# Substitutions in a minibinder against a deazaflavin-dependent oxidoreductase

The target is a nitroreductase family deazaflavin-dependent oxidoreductase from the Terrabacteria group.

Target sequence: MDRSVADALHRSQVIDLTTTGRRTGEPRRVEIFLHELDGQLFISGMPSPRKRAWLRNVEADPHVVVHLKGGVQADVAALARAVDDPQERRPLIEAAAARWGRTDVDLMMEQSPLIVLAPAG

Starting binder sequence: MTPDEMAAAFREEGAYYRDEEEFQKFITRAKAFLERKAAEAPSKDAAGRYELAFNQLTDAQDFMLEKFEEQ

Backbone model:
Amino acid sequence: MDRSVADALHRSQVIDLTTTGRRTGEPRRVEIFLHELDGQLFISGMPSPRKRAWLRNVEADPHVVVHLKGGVQADVAALARAVDDPQERRPLIEAAAARWGRTDVDLMMEQSPLIVLAPAG
Amino acid sequence: MTPDEMAAAFREEGAYYRDEEEFQKFITRAKAFLERKAAEAPSKDAAGRYELAFNQLTDAQDFMLEKFEEQ
Repeated sequence: MDRSVADALHRSQVIDLTTTGRRTGEPRRVEIFLHELDGQLFISGMPSPRKRAWLRNVEADPHVVVHLKGGVQADVAALARAVDDPQERRPLIEAAAARWGRTDVDLMMEQSPLIVLAPAG
Repeated sequence: MTPDEMAAAFREEGAYYRDEEEFQKFITRAKAFLERKAAEAPSKDAAGRYELAFNQLTDAQDFMLEKFEEQ
């Protein structure tokens, strides 16, 4: 992966995420904030009893594409993984809560979506 | 099907698609606004609030797309 693309990838920014639709097999593109904590790329959200479609797609097929569309434009193949282990979830959930000014960390631990992303190299 | 029946079917489906299309256009414009506000925000706390709102609109789009796929 180009160094300029790697550098651009490791910041909080709006990206497009393409997943594979679990029912259709077709690409599904969603515009969402990508975040970074200590080198770990992740995507999270508000707690909800409903599991997001993009999360269900990732659980069915971990191959995704991150579309950088800012100063550096690139399509980056990545492996996405849903994070279910509480010990792994907590530091990322706490970072998201702090960033978004939320105090409901326990609810976010239970009901927020969380995936981590590793560029496929 | 007669031309009148076809026109009626297109109006009915057009209203449905127009409502969904209007929703997506509205949300996409709102997300563009929130992205700008996050980038221009005077503090990380203010930026974070705009980012959260942006992601909540993505949640609404995700929910609506799932409902359309069920029909």

All structures and outcomes described here are computed predictions, untested by experiment.

## 1. Asp59→Glu

Due to Asp59→Glu, the predicted interaction is undermined. Binder Asp59, on helix 3, forms a salt bridge with target Arg52, whereas the variant cannot be placed reliably. Glutamate keeps the charge but adds a methylene, which suggests that reach matters here. The starting design remains the incumbent, the best so far.

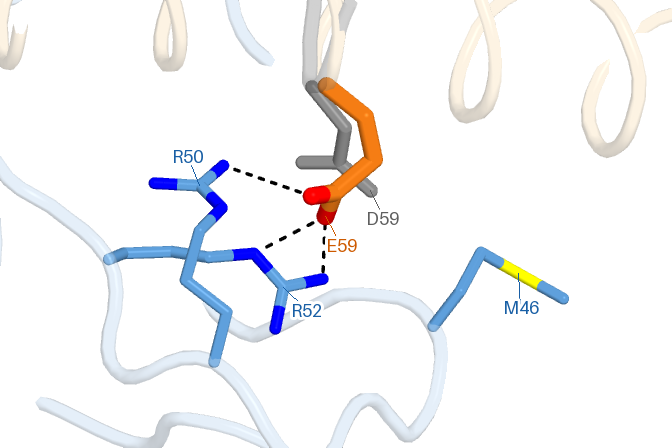
Asp59→Glu beside target Met46, Arg50 and Arg52, with the old side chain gray, the new one orange and target residues blue. These views use one predicted model apiece and draw its polar contacts as dashes; a bond that most other predictions lack is treated as absent in the text.

## 2. Asn55→Ser + Glu70→Asn

Asn55→Ser + Glu70→Asn is predicted to make a far tighter binder than the incumbent. Binder position 55 exchanges a hydrogen bond to the backbone of target Phe33 for packing against target Trp100. Asn70 hydrogen-bonds to target Arg23, which Glu70 only grazes.

Elsewhere, binder Arg49 gains a hydrogen bond to the backbone of target Gly101, and the backbone of binder Asp59 gains one to target Arg50, although binder Lys31 loses its salt bridge with target Glu31. The smaller serine may let helix 3 seat better, but neither substitution is tested alone. Both are carried forward.

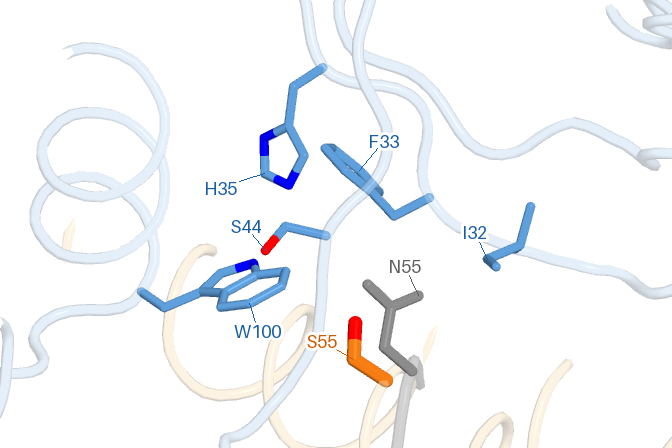
Asn55→Ser among target Ile32, Phe33, His35, Ser44 and Trp100.

## 3. Glu35→Met + Asn70→Glu

Relative to the incumbent, Glu35→Met + Asn70→Glu is expected to bind far worse. Met35, on helix 2, preserves packing with target Val14 and removes a negative charge near target Glu31, while Glu70 gives up the hydrogen bond to target Arg23. Binder Lys31 recovers its salt bridge, but binder Arg49 loses its hydrogen bonds to the target backbone at Trp100 and Gly101. That loss may contribute, since the local changes hardly explain so large a decline.

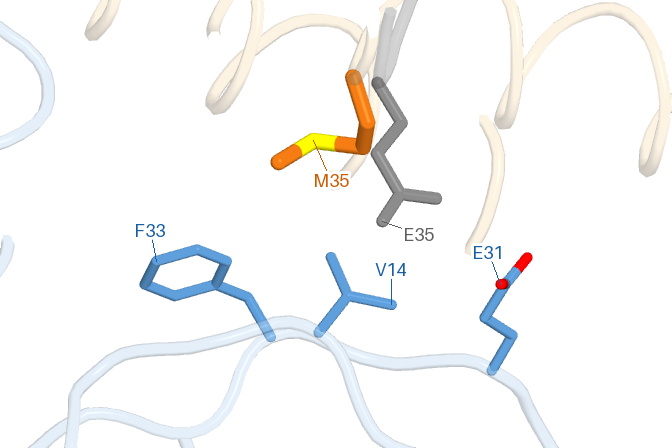
Glu35→Met near target Val14, Glu31 and Phe33.

## 4. Asp59→Gly + Glu66→Pro

For predicted binding, Asp59→Gly + Glu66→Pro is severely detrimental. Binder Asp59 pairs with target Arg50 and Arg52, and binder Glu66 with target Arg22, Arg50 and Arg56. Neither replacement holds a lasting contact, the binder shifts, and its Asp62 also loses a salt bridge with target Arg50. Glycine and proline both tend to destabilize helices, so lost charge and a distorted helix 3 may share the blame.

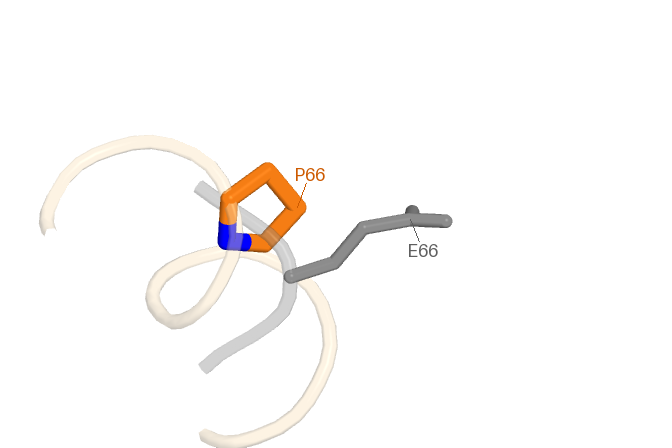
Glu66→Pro, with the old binder laid onto the new pose and no target residue close enough to draw.

## 5. Asp59→Gly + Glu69→Ser

If Asp59→Gly + Glu69→Ser is applied, predicted binding falls sharply. Gly59 merely brushes target Arg50 and Arg52, where aspartate forms salt bridges, and Ser69 abandons the bridge to target Arg28. Even without a proline, stripping acids from opposite this arginine-rich surface appears costly, though the share of each substitution is unknown.

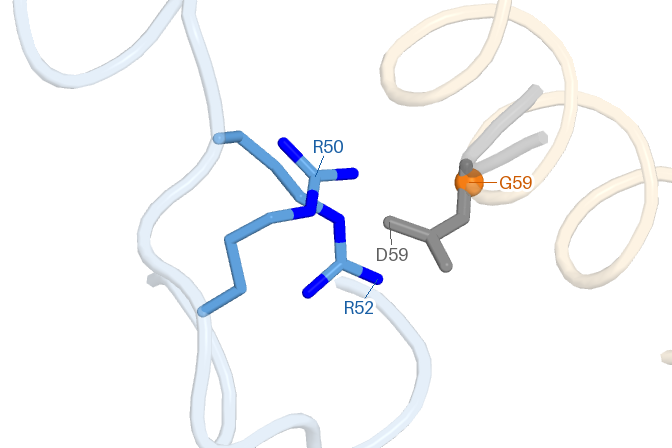
Asp59→Gly opposite target Arg50 and Arg52.

## 6. Leu52→Asn

Due to Leu52→Asn, the modelled interaction is reinforced. Both side chains lie against target Met46, Trp100 and Arg102, so the contacts alone do not explain the gain. A polar amide may suit the neighborhood of a charged arginine better than a hydrocarbon does. Asn52 joins the incumbent.

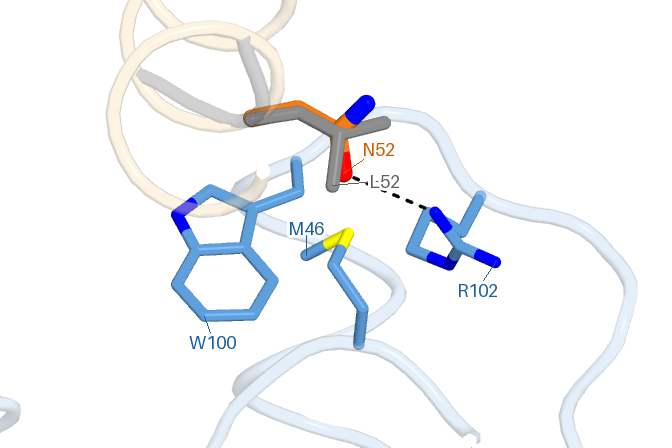
Leu52→Asn against target Met46, Trp100 and Arg102.

## 7. Glu13→Lys + Asn70→Glu

Glu13→Lys + Asn70→Glu is predicted to leave the binder neither tighter nor looser. Binder position 13, on helix 1, has no persistent contact with either charge. Glu70 forfeits the hydrogen bond to target Arg23, which therefore seems dispensable in this background. Neither substitution is retained.

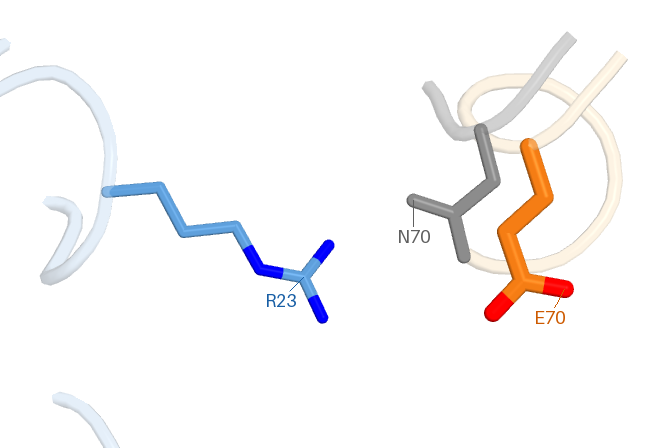
Asn70→Glu near target Arg23.

## 8. Phe54→Arg

Relative to the incumbent, Phe54→Arg is expected to bind far worse. Binder Phe54 rests on Val14, Glu31 and Ile32 in the target's strands, and with arginine no dependable arrangement of the complex emerges. Although target Glu31 offers an opposite charge, a flexible cation is probably a poor replacement for an aromatic ring on this largely nonpolar patch.

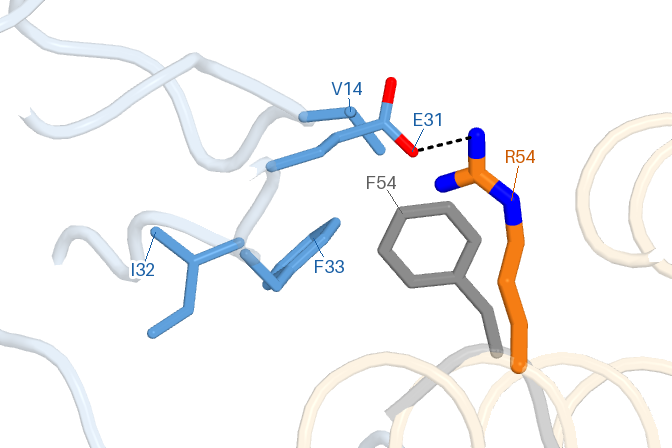
Phe54→Arg beside target Val14, Glu31, Ile32 and Phe33.

## 9. Phe54→Asn + Glu66→Gln

For computed binding, Phe54→Asn + Glu66→Gln is strongly detrimental. The binder gives up both the ring that covers target Val14, Glu31 and Ile32 and the charge that pairs with target Arg50 and Arg56. Its placement becomes too uncertain to assign new contacts. Variant 8 suggests that losing the ring could suffice, but Gln66 may add to the damage.

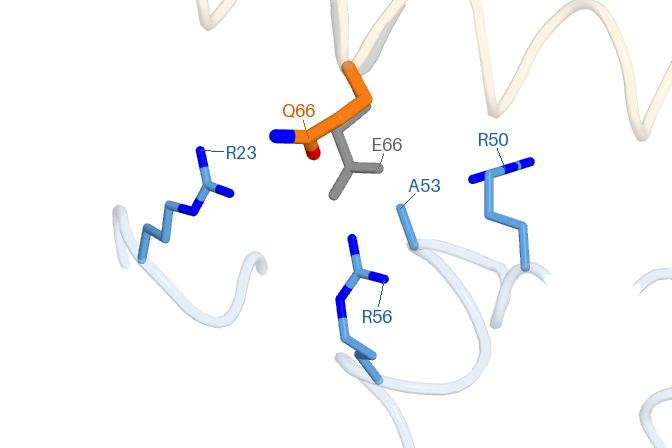
Glu66→Gln, with the variant laid onto the earlier design's pose, near target Arg23, Arg50, Ala53 and Arg56.

## 10. Glu35→Met + Asn70→Asp

If Glu35→Met + Asn70→Asp is applied, predicted binding stays about flat. Met35 again touches target Val14 without placing a like charge near target Glu31. Asp70 loses the hydrogen bond to target Arg23, and binder Asp59 no longer packs against target Arg52. A gain and a loss may cancel, or both may be negligible. The incumbent stands.

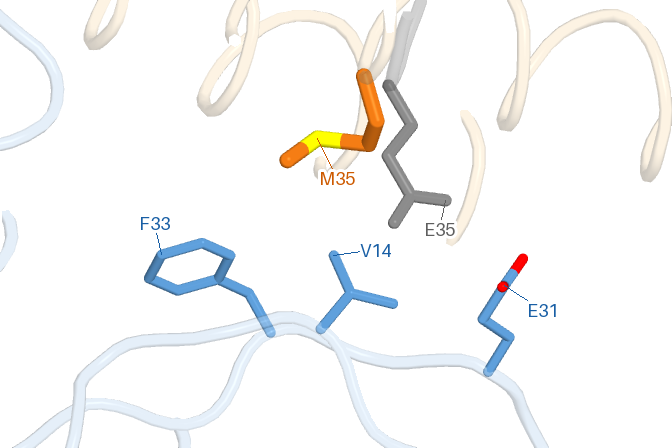
Glu35→Met alongside target Val14, Glu31 and Phe33.

## 11. Met6→Lys + Gln56→Lys

Due to Met6→Lys + Gln56→Lys, the predicted interaction is badly undermined. In the incumbent, Gln56 leans on target Met46, while Met6 makes no regular contact. The variant has no trustworthy binding geometry. Lys56 may be repelled by the target's arginines, and Lys6 could disturb the binder's own fold, but these possibilities cannot be separated.

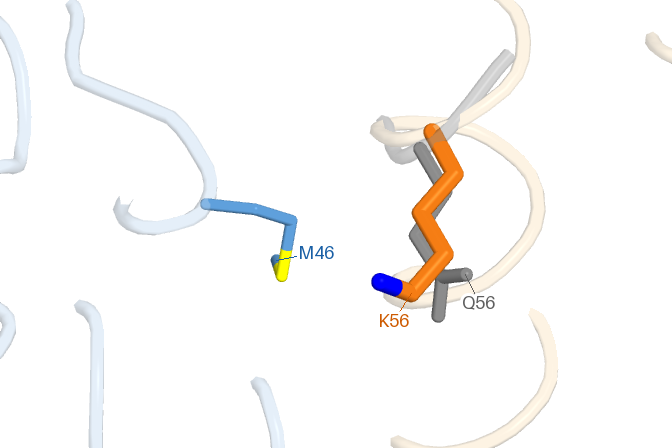
Gln56→Lys next to target Met46.

## 12. Lys31→Leu + Glu66→Asp

Lys31→Leu + Glu66→Asp is predicted to make a much looser binder. Binder Lys31 hydrogen-bonds to the backbone of target Glu31, a residue that leucine can only pack against. The shorter Asp66 keeps the salt bridge with target Arg56 and touches target Ala53, but loses the bridge to target Arg50. Binder Arg49 and Thr58 also lose their hydrogen bonds to the target backbone, suggesting that the disturbance spreads along helix 3.

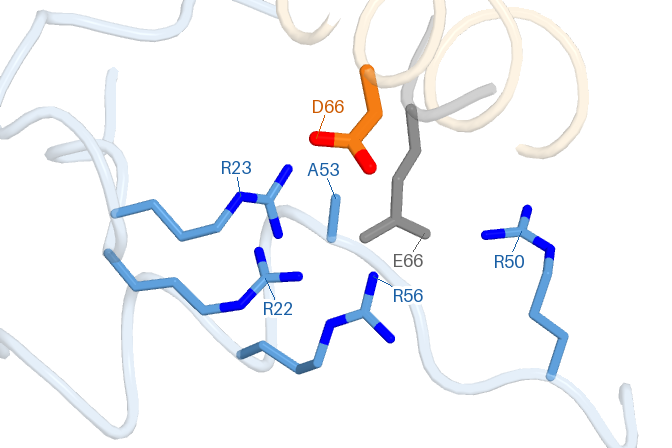
Glu66→Asp among target Arg22, Arg23, Arg50, Ala53 and Arg56.

## 13. Arg11→Ile + Glu35→Met

Relative to the incumbent, Arg11→Ile + Glu35→Met is expected to bind better. Binder position 11 has no sustained contact before or after. Met35 keeps the packing with target Val14 and removes the like charge near target Glu31, while binder Asp59 gains contact with target Met46.

Relief of repulsion is plausible, yet Met35 brings no net gain in variants 3 and 10. Either the accompanying changes at position 70 mask its benefit there, or Ile11 contributes indirectly here. Both substitutions are carried forward.

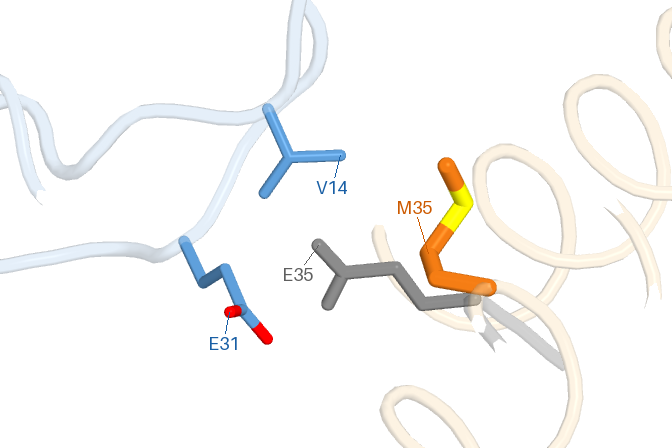
Glu35→Met beside target Val14 and Glu31.

## 14. Thr58→Ile

For predicted binding, Thr58→Ile is detrimental. Binder Thr58 hydrogen-bonds to the backbone of target Glu31 and lies against target Ile32. Isoleucine touches both residues but has no hydroxyl. Binder Lys31 also trades its bond to that backbone for a salt bridge, and binder Phe54 loses contact with target Ile32. This strand seems to need a hydrogen-bonding partner more than extra nonpolar bulk.

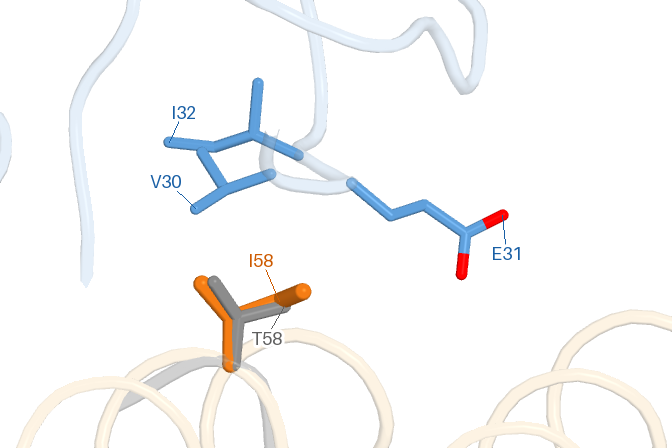
Thr58→Ile against target Val30, Glu31 and Ile32.

## 15. Glu13→Lys

If Glu13→Lys is applied alone, computed binding stays essentially level. Neither side chain engages the target consistently, which agrees with variant 7 and probably explains why reversing the charge matters so little. The incumbent keeps Glu13.

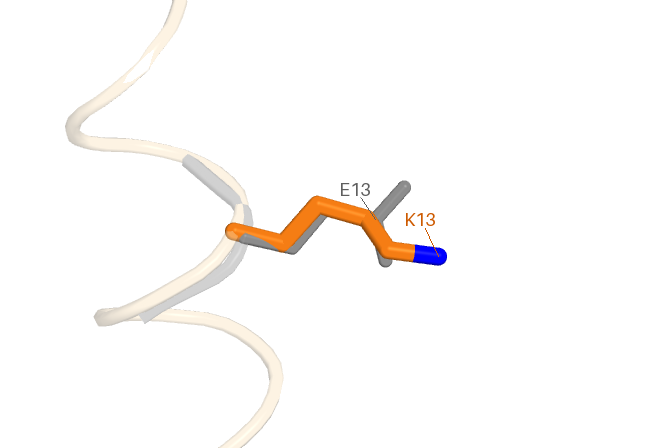
Glu13→Lys, with no target residue near enough to draw.

## 16. Asn52→Met + Ser55→Tyr

Due to Asn52→Met + Ser55→Tyr, the modelled interaction is greatly weakened. Met52 retains the target neighbors Met46, Trp100 and Arg102. Where Ser55 touches only target Trp100, Tyr55 also reaches target Phe33 and Met46 and hydrogen-bonds to target His35.

However, binder Arg49 loses its bonds to the target backbone at Trp100 and Gly101, and binder Glu51 parts from target Phe33. The larger pair may wedge this end of helix 3 out of position, at a cost that the added contacts do not repay.

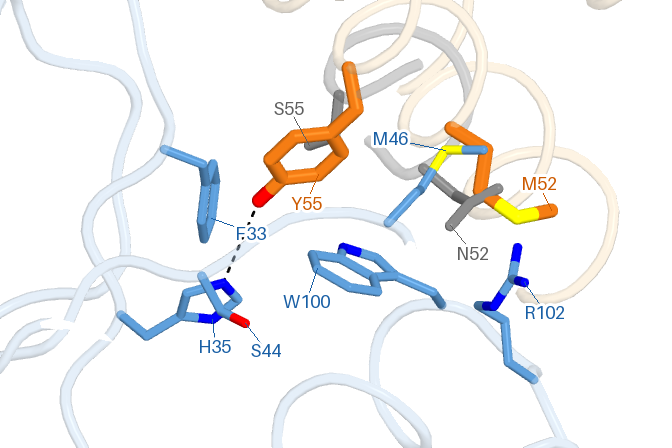
Ser55→Tyr and Asn52→Met among target Phe33, His35, Ser44, Met46, Trp100 and Arg102.

## 17. Asn52→Asp + Asp62→Pro

Asn52→Asp + Asp62→Pro is predicted to make a far looser binder. Asp52 adds a salt bridge with target Arg102. Pro62, however, loses everything that aspartate supplies: a salt bridge with target Arg50, packing against target Arg52 and Ala53, and a hydrogen bond to the latter's backbone. Binder Asp59 also loses its bonds to target Arg50, and binder Thr58 its bond to target Glu31. Proline within helix 3 is the likelier cause, although Asp52 is not tested alone.

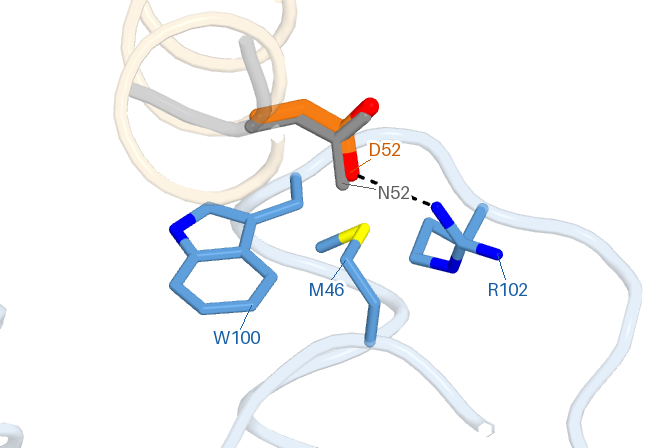
Asn52→Asp beside target Met46, Trp100 and Arg102.

## 18. Phe54→Tyr + Phe63→Glu

Relative to the incumbent, Phe54→Tyr + Phe63→Glu is expected to bind about the same. Tyr54 preserves the ring's packing with target Val14, Glu31 and Ile32 and adds a hydrogen bond to that glutamate. Glu63 stays against target Arg50 and adds a salt bridge. Binder Thr58 meanwhile loses its bond to the target backbone, which, with the cost of desolvating new polar groups, may offset the gains. Neither substitution is retained.

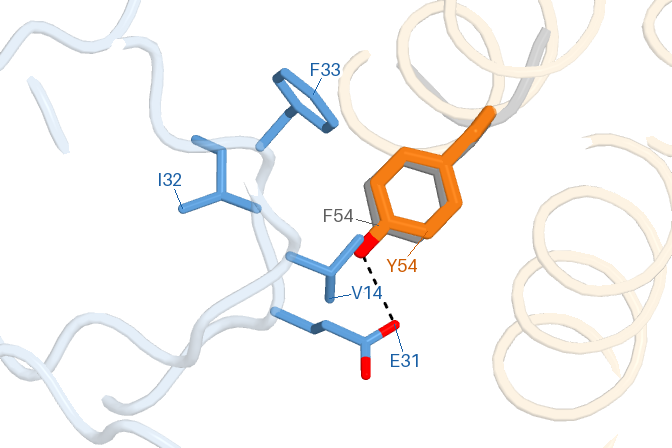
Phe54→Tyr against target Val14, Glu31, Ile32 and Phe33.

## What the target asks of a binder

The best design overall is variant 13, which carries Arg11→Ile + Glu35→Met + Leu52→Asn + Asn55→Ser + Glu70→Asn. Its interface is modelled with confidence, and it is predicted to bind far better than the starting design.

Final binder sequence: MTPDEMAAAFIEEGAYYRDEEEFQKFITRAKAFLMRKAAEAPSKDAAGRYENAFSQLTDAQDFMLEKFENQ

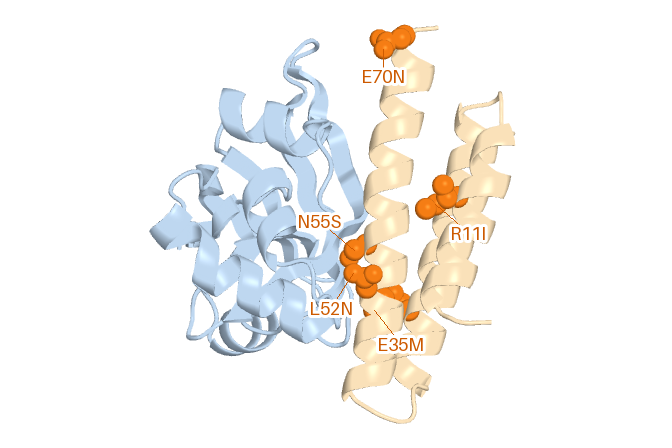
The whole final complex, with the target pale blue, the binder pale orange and side chains that differ from the start as orange spheres.

The predictions favor an interface carried by helix 3, with the binder's acidic Asp59, Asp62 and Glu66 facing target Arg50, Arg52 and Arg56. Aspartate is preferred to glutamate at position 59. Against the target's strands, they favor an aromatic ring at binder position 54, with Thr58 and Lys31 hydrogen-bonding to the backbone of target Glu31.

Around target Met46 and Trp100, the favored binder has compact polar residues, Asn52 and Ser55, together with neutral Gln56 and an Arg49 that reaches the target backbone. Uncharged Met35 suits the site by target Val14 in at least one combination, whereas binder position 13 appears indifferent and the role of position 70 depends on context.

The predictions argue against replacing helix 3 acids with glycine or proline, removing the ring at position 54 or exchanging the hydroxyl at 58 for nonpolar bulk. On the evidence of paired substitutions, they also discourage lysine at 56 and bulky residues at 52 and 55, even where these add contacts.